# Substitutions in a minibinder against a NucS C-terminal domain

The surface covered by the binder was a patch of strands, with adjoining loops and a short helix, on an endonuclease NucS C-terminal domain-containing protein from a Leptospiraceae bacterium. The 91-residue minibinder met it with its third and fourth helices. All structures and binding changes described here are computational predictions, not observations.

Target sequence: MLEQELEDFLSINPYLIHPSLDGLRPSRQIAKGKHRLDLLFQKKTVAVIVELKRGALDCEAIDQMARYYREFSSNYALATRHYLVGQPPSKPELAEMKIILGSLSFQIQMRFLGKHIPLQLLYDLHARKYIPYDPELNRITNRYPETKVLRL

Starting binder: DELEELEKMLAKISPNSDESFLIALKIFQRVFEKIQKNPEKRAERLRKLAKIVEAFLDKNDGMSPEIRREYIQLLQFIYNAYEKEFEKEMQ

Computed backbone of the complex, before any changes:
């Protein structure tokens, strides 16, 4: 899946990033000062900043999020929440990332594709939402034919 | 529960001045402290508190900028605690 396709999909299914984003509509590719954001969910009191990577997350992604934080959090004009979405990093990179994360004055939540964001989804017509597809349950029950499963 | 009692108490106060907004802020802070001491459904309770504070800020747009900044700071602390607690529950 191309990075643009992932951005498109998550912009209309933000609950897959975090359940508290359900029902919110993002602004996309937003210029803020010198920087450009992938997804911004903004209310009067809260900004939710999401950075998307198709590849593995790395320390540069954290540095970029820190630059966004400085732009949005000045003087507590808004509360901010931060999500970094992408493939799991290598073990050495993750260890370095955790050191950097521990040094920040704010929190970033990492959301790994294939771990925190399911790669196999079923569209529930009743709920009108993509929900996690459980392939083990389907193997047992044969309730959800493979042709109705979306793979990210 | 403590969140239901919070909403009842705020209705009684009917905040409409900077002094009353500061009183309400102290009530919110005390509720936040109580939630932090009790682990039962803490993430859910923190999220609900954040929503109550957000709604309160939306309703009271006449609040002075200085007091509004204190409310935003509290909201940030609540969301920081919520995210940390949510990650523990999802482990």
């Amino acid at each position: 899946m191309l990075e643009q396709e992932l951005e498109d999909f998550l912009s209309i299914n933000p609950y897959l990033i975090h359940p508290s984003l359900d029902g919110l509509r993002p602004s996309r590719q937003i210029a803020k000062g010198k920087h450009r954001l992938d997804l911004l969910f903004q209310k009067k009191t809260v900004a939710v900043i999401v950075e998307l990577k198709r590849g593995a997350l790395d320390c540069e992604a954290i540095d970029q999020m820190a630059r966004y934080y400085r732009e949005f959090s000045s003087n507590y004009a808004l509360a901010t929440r931060h999500y970094l979405v992408g493939q799991p990093p290598s073990k050495p990179e993750l260890a370095e990332m955790k050191i950097i994360l521990g040094s920040l004055s704010f929190q970033i939540q990492m959301r790994f594709l294939g771990k925190h964001i399911p790669l196999q989804l079923l569209y529930d017509l009743h709920a009108r939402k993509y929900i996690p597809y459980d392939p083990e349950l389907n193997r047992i029950t044969n309730r959800y034919p493979e042709t109705k499963v979306l793979r990210l | 529960d403590e969140l239901e009692e919070l909403e009842k108490m705020l209705a009684k106060i009917s905040p409409n001045s900077d002094e009353s907004f500061l009183i309400a802020l102290k009530i919110f802070q005390r509720v936040f402290e109580k939630i932090q001491k009790n682990p039962e459904k803490r993430a859910e309770r923190l999220r609900k508190l954040a929503k109550i504070v957000e709604a309160f800020l939306d309703k009271n747009d006449g609040m002075s900028p200085e007091i509004r900044r204190e409310y935003i700071q509290l909201l940030q602390f609540i969301y920081n605690a919520y995210e940390k607690e949510f990650e523990k529950e999802m482990q």

Each mutant was built on the best design so far, the incumbent, and compared with it.

## Tyr79 to Gln

Tyr79 to Gln was flagged for a large predicted affinity loss. The helix 4 tyrosine had packed against target Val46 and Arg81, and the mutant could not be placed with confidence. Smaller, polar glutamine probably covered these side chains poorly.

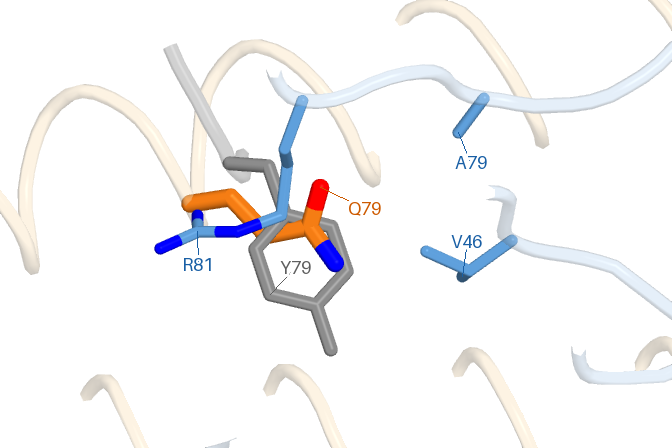
Tyr79 to Gln near target Val46, Ala79 and Arg81, with the old side chain gray, the new one orange and target residues blue. Each close-up shows one of several predicted models, with close polar atoms joined by dashes; the text follows the consensus of the predictions, so the two can differ.

## Ile72 to Leu and Lys84 to Leu

The predicted binding call for Ile72 to Leu with Lys84 to Leu was a large loss. On helix 4, Ile72 had nestled against target Thr45, Tyr76, Leu78 and Ala79, while Lys84 only grazed target Gln107. No reliable complex emerged. Leucine branches differently from isoleucine and may have fitted badly, but either substitution could have been responsible.

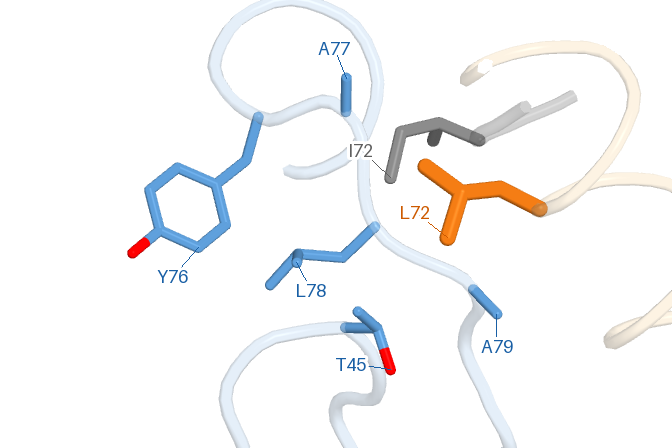
Ile72 to Leu near target Thr45, Tyr76, Leu78 and Ala79.

## Ile72 to Leu and Glu83 to Leu

Ile72 to Leu with Glu83 to Leu gave a much worse predicted binder. Glu83, on helix 4, had hydrogen-bonded to target His18 and Tyr83 and formed a salt bridge with target Arg81. Leucine can do neither, which may explain the uncertain binding mode, although the change at 72 confounded the comparison.

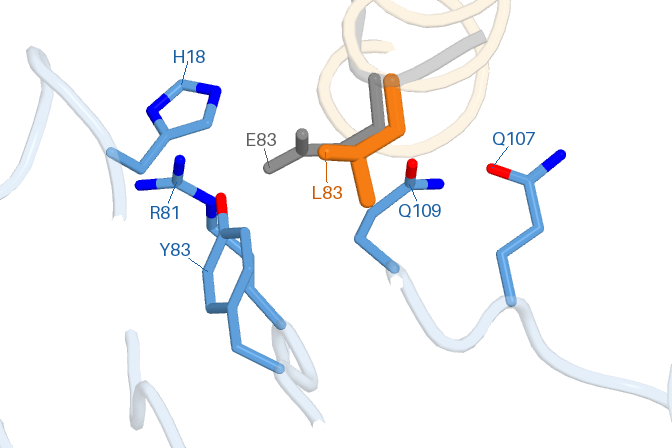
Glu83 to Leu, overlaid on the earlier pose, near target His18, Arg81 and Tyr83.

## Asn80 to Leu

The computed affinity of the Asn80 to Leu mutant came out behind the incumbent's. Both side chains packed against target Gln107 from helix 4. Binder Arg68 and Ile72 gained packing on target Ala77, and binder Glu83 a salt bridge to target Arg111, while binder Gln76 lost its packing on target Ala79. These shifts did not explain the decline.

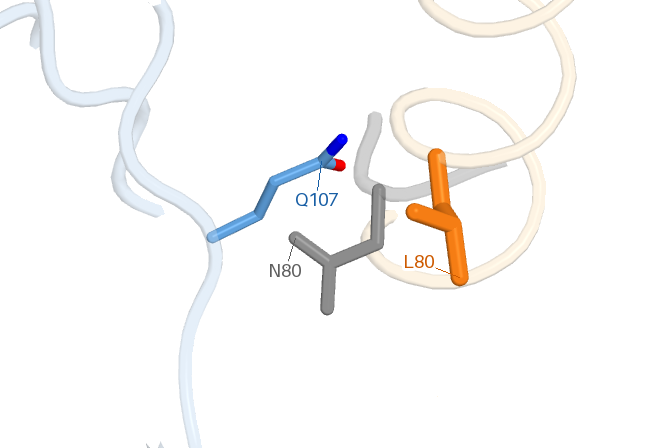
Asn80 to Leu beside target Gln107.

## Arg47 to Tyr and Ile72 to Val

Arg47 to Tyr with Ile72 to Val drew a flag for a large predicted affinity loss. Arg47, on helix 3, had rested on target Ser20. Tyrosine substituted a rigid ring there, while valine removed a carbon from the packing at 72. The mutant had no dependable placement, and the two effects could not be separated.

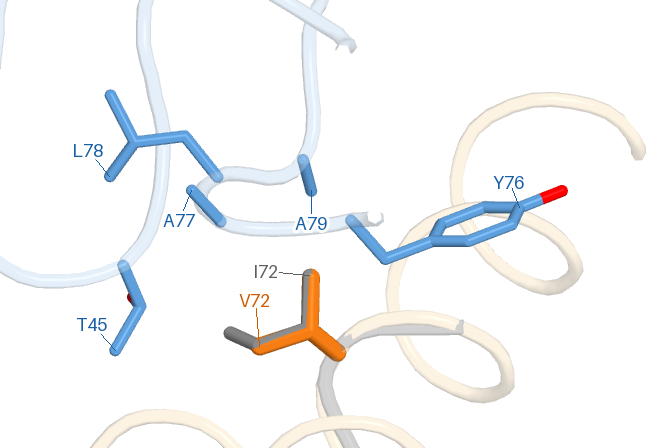
Ile72 to Val, overlaid on the earlier pose, near target Thr45, Leu78 and Ala79.

## Tyr79 to Asp

For Tyr79 to Asp, the computed binding call was a steep loss. The ring's contacts with target Val46 and Arg81 gave way to an unresolved complex. Aspartate might in principle pair with arginine, but this result, like glutamine's, suggested that the site needed nonpolar bulk.

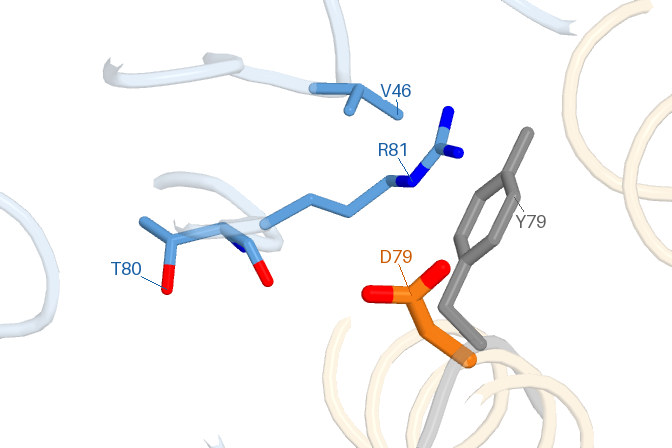
Tyr79 to Asp, overlaid on the earlier pose, near target Val46, Thr80 and Arg81.

## Arg47 to Met

Arg47 to Met made a far poorer predicted binder, with no trustworthy pose. Methionine retains a long, flexible chain but lacks arginine's charged tip. That tip may have mattered, though the original packing on target Ser20 hardly accounted for so large an effect.

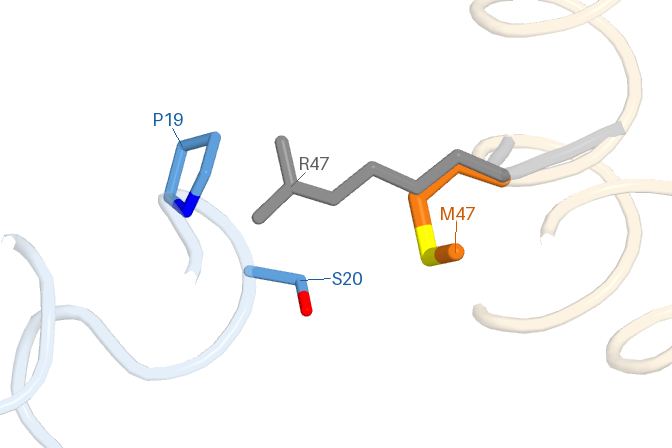
Arg47 to Met, overlaid on the earlier pose, near target Pro19 and Ser20.

## Leu57 to Glu and Phe86 to Trp

In predicted affinity, the mutant combining Leu57 to Glu and Phe86 to Trp fell far behind the incumbent. Leu57 on helix 3 had touched target Thr45, and Phe86 on helix 4 had leaned on target His18. Either a charge at the first contact or a larger ring at the second could have left the binding mode unsettled.

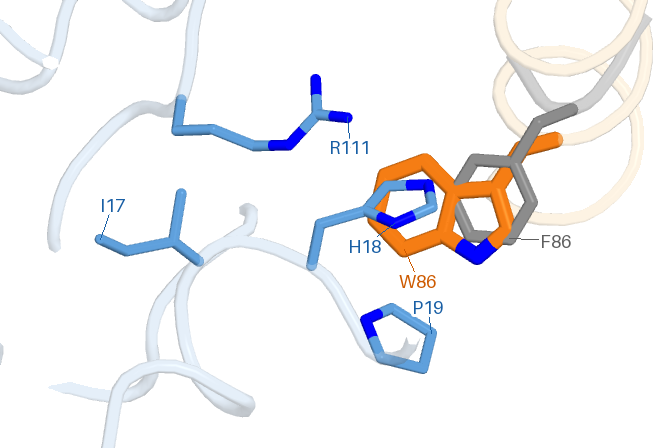
Phe86 to Trp near target Ile17, His18, Pro19 and Arg111.

## Arg68 to Ser

The flag on Arg68 to Ser was a large predicted affinity loss. From helix 4, arginine had hydrogen-bonded to the backbone of target Lys44 and Ala77. Serine was probably too short to bridge those loops, and no convincing complex was modelled.

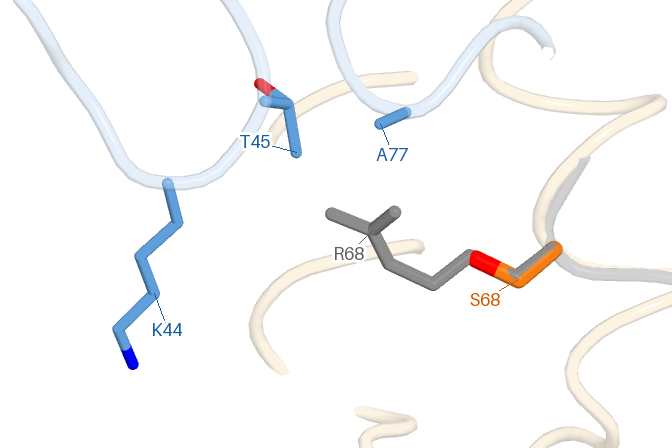
Arg68 to Ser, overlaid on the earlier pose, near target Lys44, Thr45 and Ala77.

## Arg69 to His and Tyr79 to Asp

The modelled binding call for Arg69 to His with Tyr79 to Asp was a heavy loss, again without a reliable pose. Arg69 on helix 4 had only brushed target Asn75 and Tyr76. Asp79 alone had already fared similarly, so histidine offered no rescue and its own effect stayed unknown.

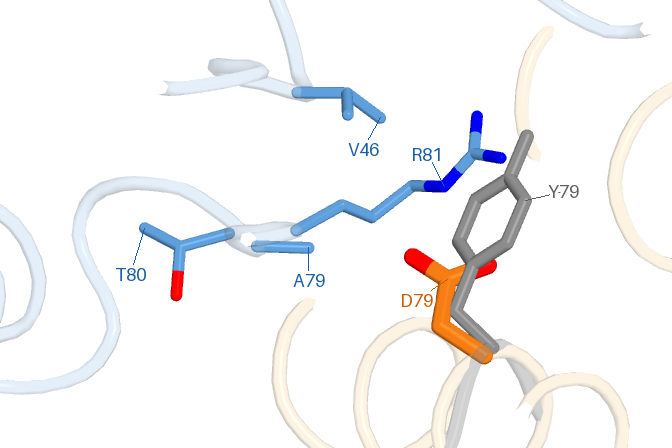
Tyr79 to Asp, overlaid on the earlier pose, near target Val46, Ala79 and Arg81.

## Tyr79 to Met and Lys84 to Ile

Tyr79 to Met with Lys84 to Ile gave a better predicted binder, and this mutant became the incumbent. Met79 kept the packing on target Val46 and Arg81 and added target Ala79, which binder Gln76 no longer packed against. Ile84 settled against target Gln107, which lysine had scarcely reached. Flexible, nonpolar methionine plausibly supplied what glutamine and aspartate could not, but neither substitution could be credited alone.

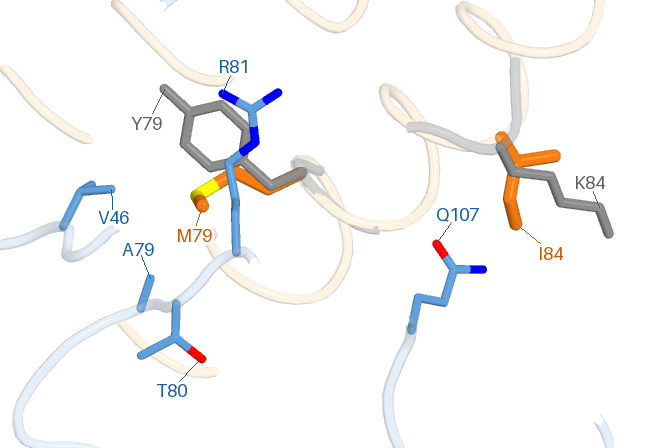
Tyr79 to Met and Lys84 to Ile near target Val46, Ala79, Arg81 and Gln107.

## Tyr82 to Asp

The expected affinity of the Tyr82 to Asp mutant came out ahead, and it took over as incumbent, retaining Met79 and Ile84. Where the helix 4 tyrosine had simply packed on target His18, aspartate hydrogen-bonded to it and formed a salt bridge with target Arg81. Charge complementarity was a likely reason for the gain.

Binder Met79 also gained packing on target Thr80 and a backbone hydrogen bond with target Arg81, and binder Arg47 reached target Pro19. Binder Ile72 and Gln73 lost contact with target Tyr76.

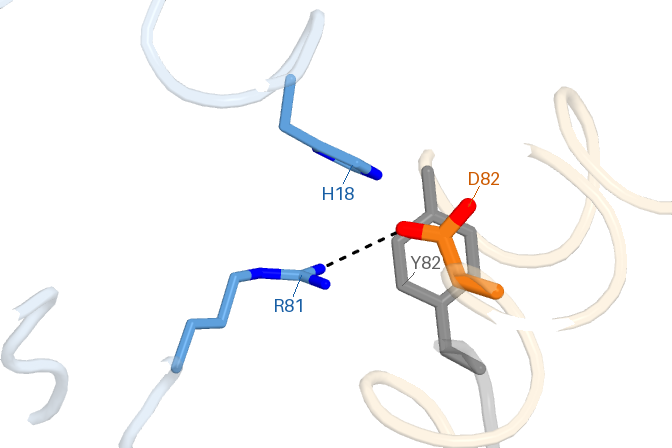
Tyr82 to Asp near target His18 and Arg81.

## Glu87 to Trp

Glu87 to Trp was flagged for a large drop in predicted affinity. The helix 4 glutamate had formed a salt bridge with target Arg111. Tryptophan instead packed on target His18, Ser20, Leu21, Val48 and Tyr83, with the binder in a different pose. Its broad contact apparently failed to compensate for losing the charge pair and the original arrangement.

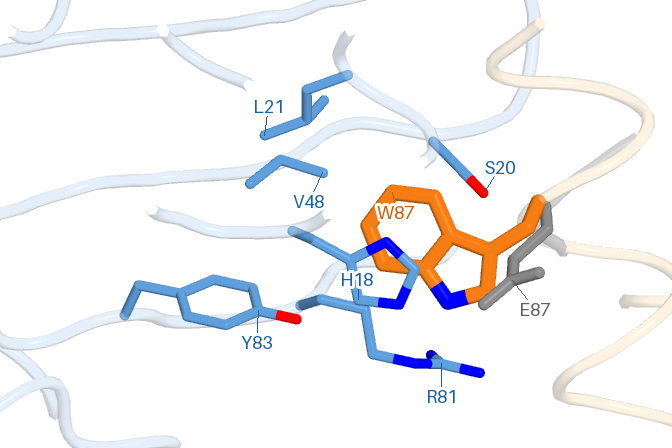
Glu87 to Trp, with the old binder overlaid on the new pose, near target His18, Ser20, Leu21, Val48 and Tyr83.

## Ile72 to Arg

The predicted binding call on Ile72 to Arg was a large loss. In the incumbent, isoleucine lay against target Leu78 and Ala79. A long, charged side chain probably suited that nonpolar patch poorly, and the mutant's position on the target was uncertain.

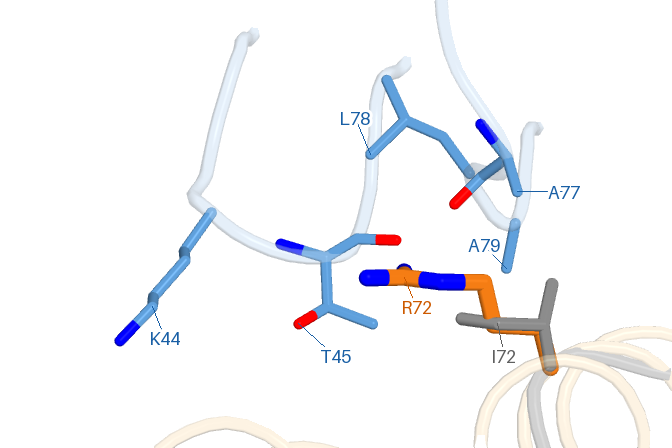
Ile72 to Arg, overlaid on the earlier pose, near target Ala77, Leu78 and Ala79.

## Glu83 to Asp

Glu83 to Asp produced a better predicted binder and was kept. Aspartate preserved the salt bridge to target Arg81, the hydrogen bond to target Tyr83 and the packing on target Tyr83 and Gln109. It gave up the incumbent's salt bridge from this position to target Arg111 but hydrogen-bonded to target His18. Binder Asn80 gained a backbone hydrogen bond with target Gln107. The shorter acid may have let helix 4 sit more snugly.

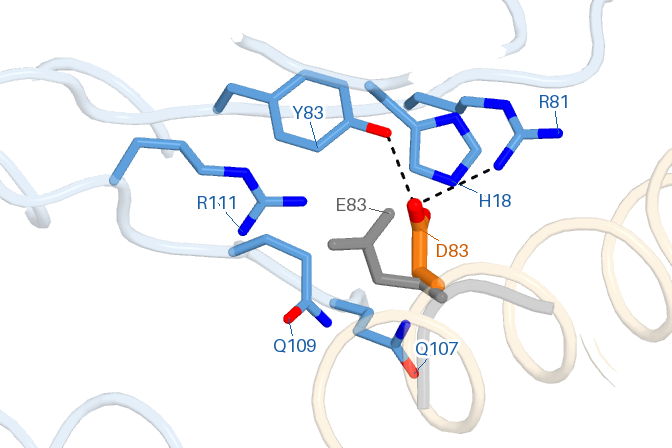
Glu83 to Asp near target His18, Arg81, Tyr83, Gln109 and Arg111.

## The resulting design

The best design carried Tyr79 to Met, Tyr82 to Asp, Glu83 to Asp and Lys84 to Ile. Its interface was confidently modelled, and its predicted binding was far better than the starting design's.

Final binder: DELEELEKMLAKISPNSDESFLIALKIFQRVFEKIQKNPEKRAERLRKLAKIVEAFLDKNDGMSPEIRREYIQLLQFIMNADDIEFEKEMQ

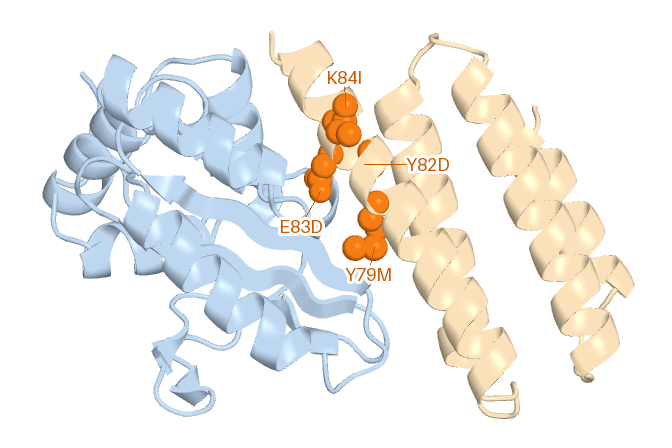
The final complex, with the target pale blue, the binder pale orange and side chains differing from the start as orange spheres.

## What the predictions favored at this surface

Helix 4 carried most of the interface. The predictions favored nonpolar side chains at binder positions 72 and 79: isoleucine against target Leu78 and Ala79, and methionine across target Val46, Ala79 and Arg81. Further along they favored acids, with binder Asp82 and Asp83 pairing with target Arg81, and binder Glu87 with target Arg111. Binder Asn80 and Ile84 met target Gln107, although Ile84 was never tested alone. On helix 3, Arg47 covered target His18 to Ser20, and Glu54, never varied, paired with target Lys43.

The predictions argued against small polar or acidic residues at binder position 79, arginine at 72, leucine at 80 and tryptophan at 87. They also favored leaving binder Arg47 and Arg68 in place, although Arg68 was not among the final contacts. Leucine and valine at 72 fared badly too, but only appeared alongside other substitutions, so the case against them was weaker.